Recognition of a Chloroflexota xanthine dehydrogenase by a helical minibinder

Target, xanthine dehydrogenase (possibly a single domain): MKNVYLEASSLAERDEKFVLATVVNTSGSTPQKPGACLLVRSDGSTVGTLGGGCVEGDIWFAAKEALRHNSEPIYKDYFLNEEIAAQDGLVCGGSMYFYIEPVLDPSSYTDLTKAISNAYDGVGAVAVATVVNSNNGNIGKRITILPSGKAEGTLGNKALDEEAINSAISCMPMGKTHRFETSSGDEIFVVAYTSPPSILLIGGGHVNVATAAIAESVGFRVFVADDRKEFANKDRFPMAEKLFVGPYKDSVKQFDITPNTAIVVASRGHQFDDVALEKAAETEAGYVGLIGSKRKTLLIYESMLKNGISIDRIKSIHAPVGLDLGGRDPSEIAISIVSEILAWRHGKTGKSLKIDDGLIERLVSKNSLSEEIQ

Starting minibinder, 66 residues: MAFMSERIKRLAREWGTGKPSPEARELLEIMAEYFRRGNEANRRRAIRELRDNGLDDFLDALLARL

The site centres on a target helix that presents the aromatic pair W60 and F61, with acidic D58 toward one end and K64, E65, R68 and H69 toward the other. The binder's second helix covers the aromatic pair, its first lies near E65 and H69, and its third reaches C54, D58 and, farther out, E83. All structures and outcomes here are computational predictions, and none has been tested experimentally.

Each trial mutates the best design so far, initially the starting binder, and is judged against it.

1. R7S/N42E alters two hydrogen-bonding residues: binder R7 bonds to target H69, and binder N42 to target D58 and the backbone of C54. The pair is predicted to be strongly deleterious, and no reliable complex emerges. A glutamate beside D58 may be repelled, and serine may be too short to reach H69, but the two effects cannot be separated.

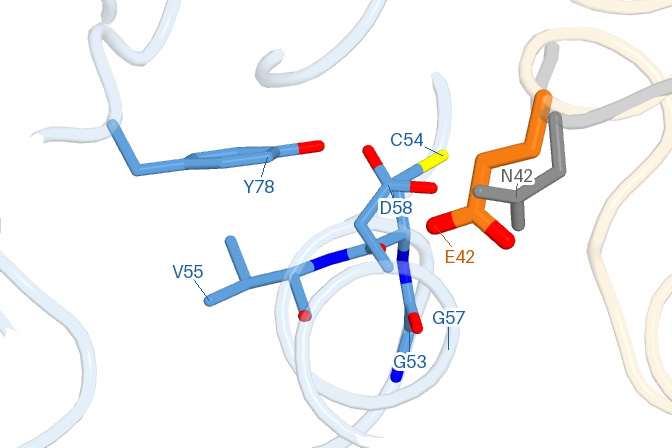
N42E laid onto the earlier pose near target C54 and D58, with the old side chain gray, the new one orange and target residues blue. Only one of the repeated predictions is pictured each time, with dashes for its possible hydrogen bonds; the text counts only contacts that most of the models share.

2. E26L/M31R replaces a glutamate resting against target R68 and a methionine against target F61. The change is predicted to be deleterious and leaves the binder's placement uncertain. Either mutation could be responsible, since one removes a negative charge beside an arginine and the other brings a charge into a nonpolar contact.

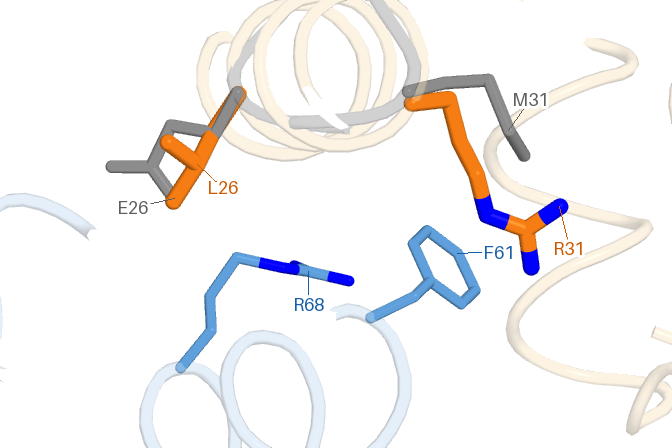
E26L/M31R overlaid on the earlier pose, with target F61 and R68.

3. F3Y adds a hydroxyl to a ring in the binder's N-terminal loop that lies against target F61. This mutation is predicted to be strongly deleterious. The hydroxyl may be hard to accommodate without a polar partner, although there is no dependable pose to show this.

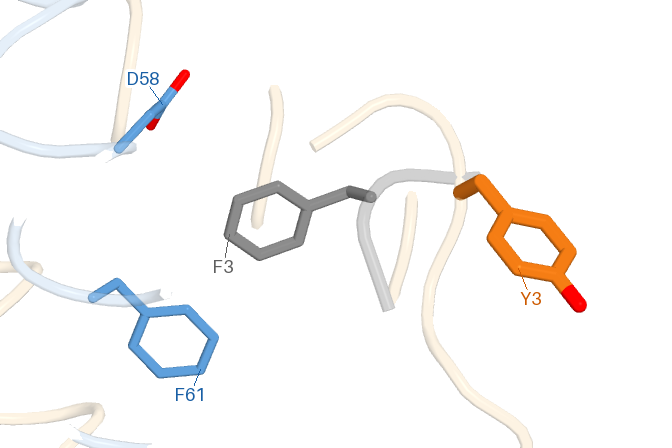
F3Y overlaid on the earlier pose, near target D58 and F61.

4. L27N/E33M changes the second helix, where binder L27 grazes target F61 and E65, and binder E33 leans on target W60. Together the mutations are predicted to be strongly deleterious, with no well-defined binding mode. Asparagine is polar and a poor helix former, which may matter here, but the methionine could also contribute.

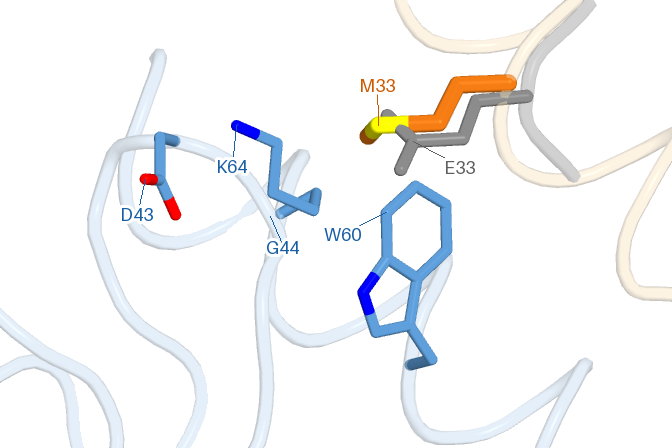
E33M superimposed on the earlier pose, beside target W60 and K64.

5. E26Q turns the carboxylate next to target R68 into an amide of similar size. It is predicted to be strongly deleterious, and the binder no longer docks convincingly. Because the shape hardly changes, the negative charge probably matters, even though the starting model shows no salt bridge from this residue to the target.

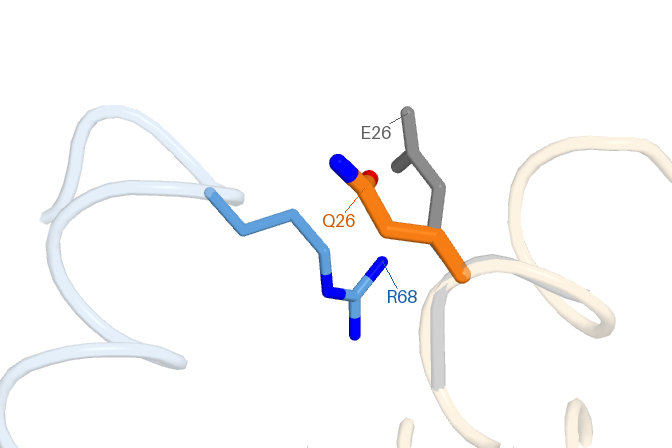
E26Q superimposed on the earlier pose, beside target R68.

6. A2L/N42Q enlarges binder A2, which has no stable target contact, and lengthens binder N42, the hydrogen-bond partner of target C54 and D58. The combination is predicted to be beneficial and becomes the best design so far. The new residues touch only lightly, L2 at target D58 and Q42 at target G53, C54 and G57. Binder F3 shifts from target F61 to A62 and K76, binder L27 settles onto F61, and binder R44 loses its salt bridge to target E83. The gain may come from this repacking, though neither mutation can be credited alone.

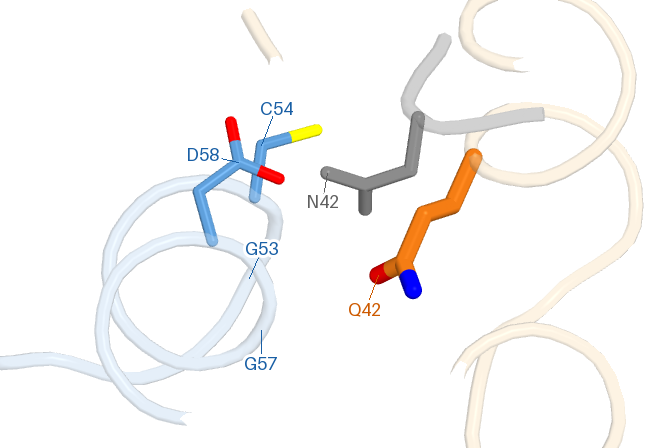
N42Q with target G53, C54, G57 and D58.

7. F3L puts an aliphatic side chain in place of the ring now contacting target A62 and K76. The exchange is predicted to be neutral and is not kept. Binder L3 lies against target F61, while binder L2 gains packing with target D58, I59 and K76. The neighbouring leucine appears to compensate for the missing ring.

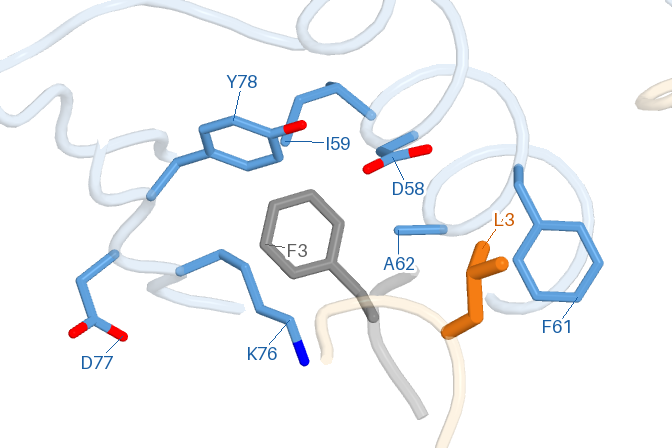
F3L among target I59, F61, A62 and K76.

8. M1K/E23R introduces two basic side chains. Binder M1 forms backbone hydrogen bonds to target D58 and Y78, and binder E23 just reaches target R68. The result is predicted to be strongly deleterious, without a trustworthy pose. Repulsion between the new arginine and R68 is plausible, as is a disturbance of the binder's N-terminus.

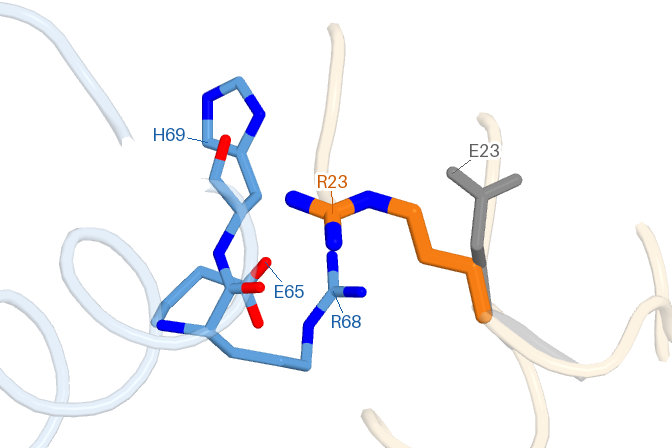
E23R laid onto the earlier pose, near target E65, R68 and H69.

9. L27R/E49W replaces the leucine on target F61 and a third-helix glutamate that has no persistent target contact. This pair is predicted to be strongly deleterious, and the complex is poorly defined. A charged group probably suits the F61 surface less well than leucine does, although the tryptophan's effect is unknown.

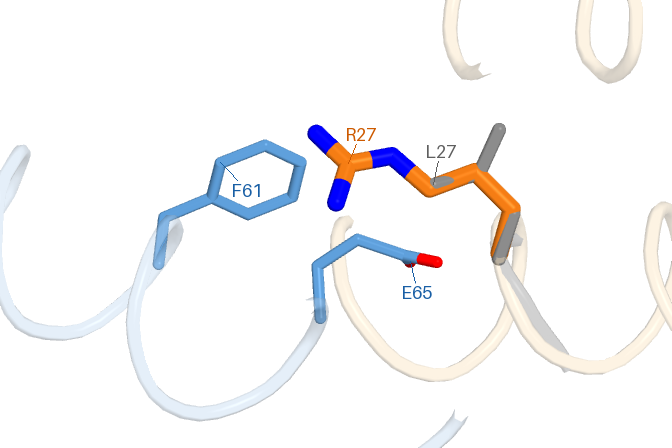
L27R laid onto the earlier pose, with target F61 and E65.

10. L11E places an acid in the first helix, where the leucine only brushes target R68. The mutation is predicted to be beneficial and is carried forward. Binder E11 forms a salt bridge with R68, and the backbone of binder E23 gains a hydrogen bond to the same arginine. Binder R7 is no longer close to R68, but also loses a salt bridge to target E65. The new pairing seems to outweigh both that loss and the nearness of E11 to the like-charged E65.

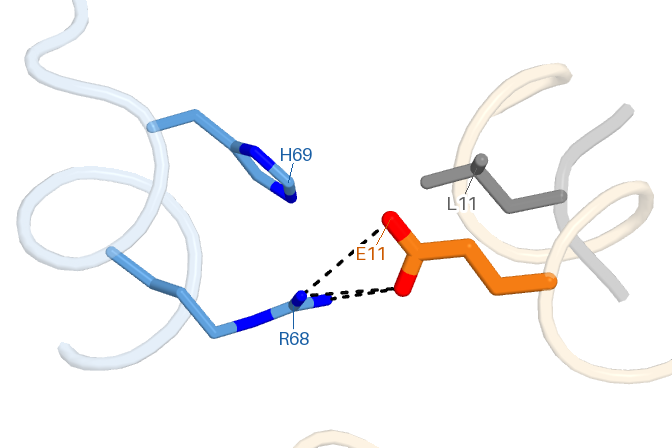
L11E with target R68 and H69.

11. E26Q/L27Q puts amides at adjacent positions that contact target R68 and F61, respectively. The double mutation is predicted to be strongly deleterious. Binder Q26 still rests on R68, while binder Q27 trades packing on F61 for hydrogen bonds to target E65 and R68. These bonds apparently do not repay what is lost. E26Q alone has a large effect in trial 5, so the share due to L27Q is unclear.

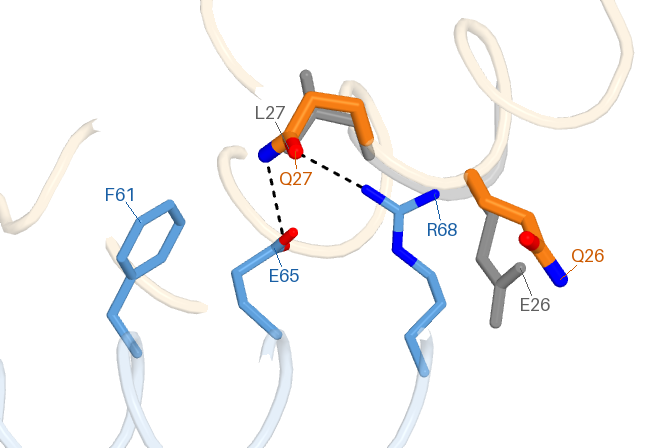
E26Q/L27Q with target F61, E65 and R68.

12. R37G removes a second-helix side chain that lies against target W60. Its removal is predicted to be neutral, and the best design so far keeps the arginine. The glycine makes no lasting target contact, while binder M1 gains a backbone hydrogen bond to target Y78. The arginine may be dispensable because other binder residues also cover W60.

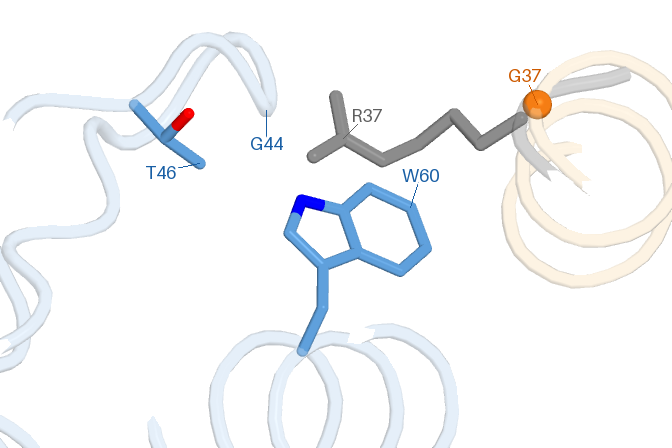
R37G near target G44, T46 and W60.

13. F3I/I30Q changes two hydrophobic residues: binder F3 contacts target I59, A62 and K76, and binder I30 spans target W60, F61 and K64. The variant is predicted to be deleterious. I3 only skims target D58 and F61. Q30 keeps K64 and hydrogen-bonds to target E65 but leaves the aromatic pair, and binder L27 also loses its packing on F61. Reduced nonpolar contact at either position is a likely cause.

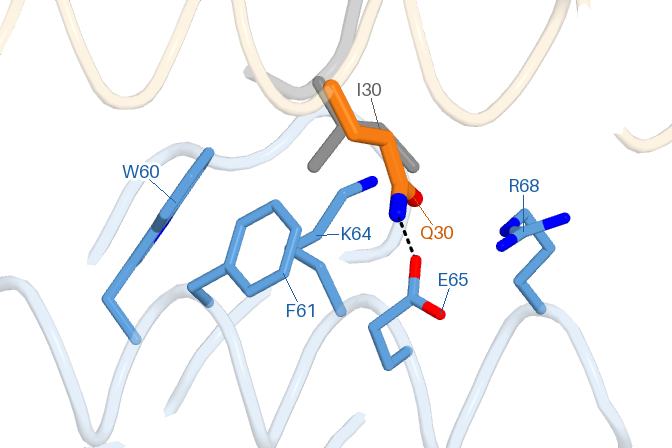
I30Q among target W60, F61, K64 and E65.

14. R7E reverses the charge of a residue that lies against target H69 and hydrogen-bonds to it. The reversal is predicted to be beneficial and joins the best design so far. Binder E7 preserves both interactions, and binder E11 gains its own hydrogen bond to H69. An acid probably suits the surroundings of target R68 better, while keeping a reach that the serine of trial 1 lacks.

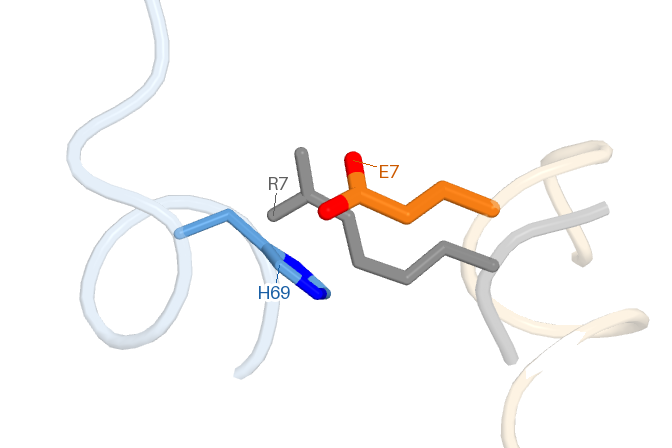
R7E beside target H69.

15. I30V trims one carbon from the side chain touching target W60, F61 and K64. The mutation is predicted to be neutral and is not adopted. Valine keeps the same partners, suggesting that nonpolar character matters more here than exact size.

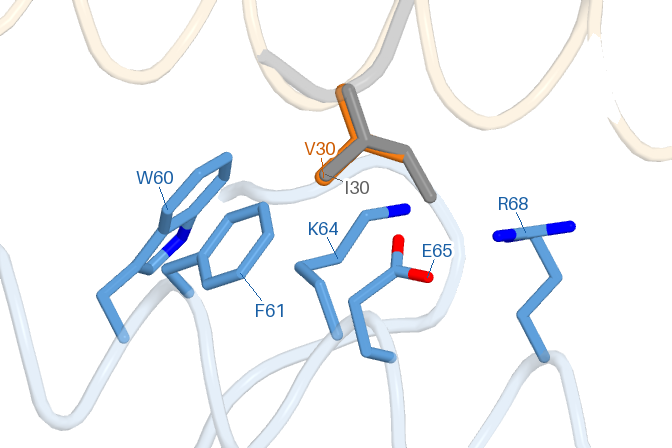
I30V with target W60, F61 and K64.

16. E26K/Y34H reverses the charge next to target R68 and replaces a tyrosine that covers target G57, W60 and F61 while hydrogen-bonding to D58. These mutations are predicted to be strongly deleterious, and no credible pose results. Lysine may be repelled by R68, and the smaller histidine may be unable to combine the tyrosine's packing and hydrogen bond.

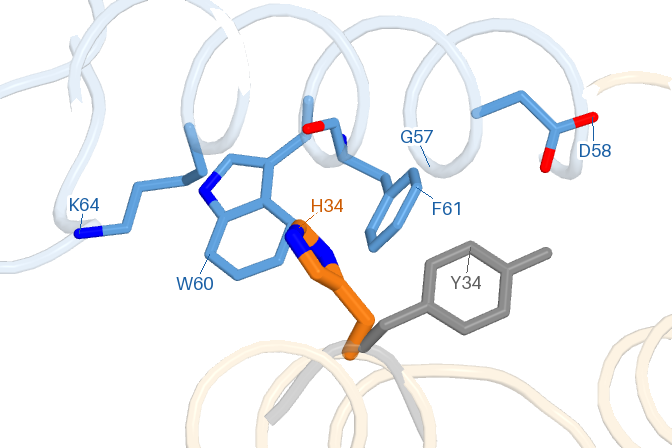
Y34H overlaid on the earlier pose, near target G57, D58, W60 and F61.

The best design overall carries A2L/R7E/L11E/N42Q. Relative to the start, this set is predicted to be strongly beneficial, and the interface is modelled with confidence.

Final sequence: MLFMSEEIKREAREWGTGKPSPEARELLEIMAEYFRRGNEAQRRRAIRELRDNGLDDFLDALLARL

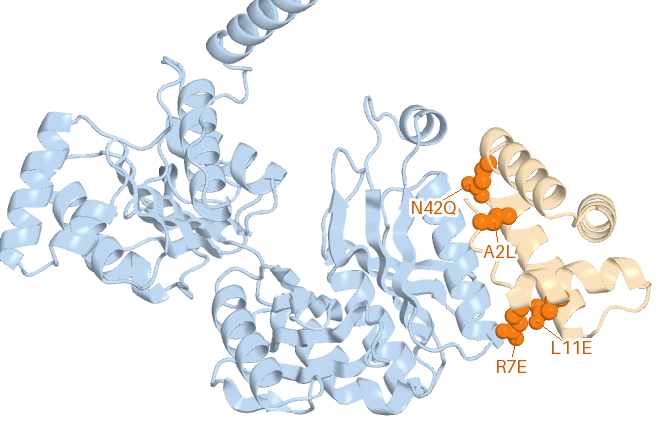
The final complex, with the target pale blue, the binder pale orange and the side chains of A2L/R7E/L11E/N42Q as orange spheres.

The predictions favor a nonpolar cover for target W60 and F61, supplied by binder L27, I30, M31 and Y34. Valine serves about equally at position 30, and the side chain of binder R37 is dispensable. Binder position 3 suits phenylalanine, which ends up among target I59, A62, K76 and Y78, although leucine is tolerated alongside L2.

Around target R68 and H69, the predictions favor glutamates. Single mutations support this at binder positions 7, 11 and 26, with weaker evidence at 23. At the other end of the site, target D58 takes a hydrogen bond from binder Y34 and a salt bridge from binder R45, and binder Q42 is favored jointly with L2.

The clearest changes to avoid are tyrosine at binder position 3 and loss of the acid at 26. Paired mutations also caution, less firmly, against basic residues near target R68, an acid facing target D58, and polar replacements in the nonpolar cover, even when they form new hydrogen bonds.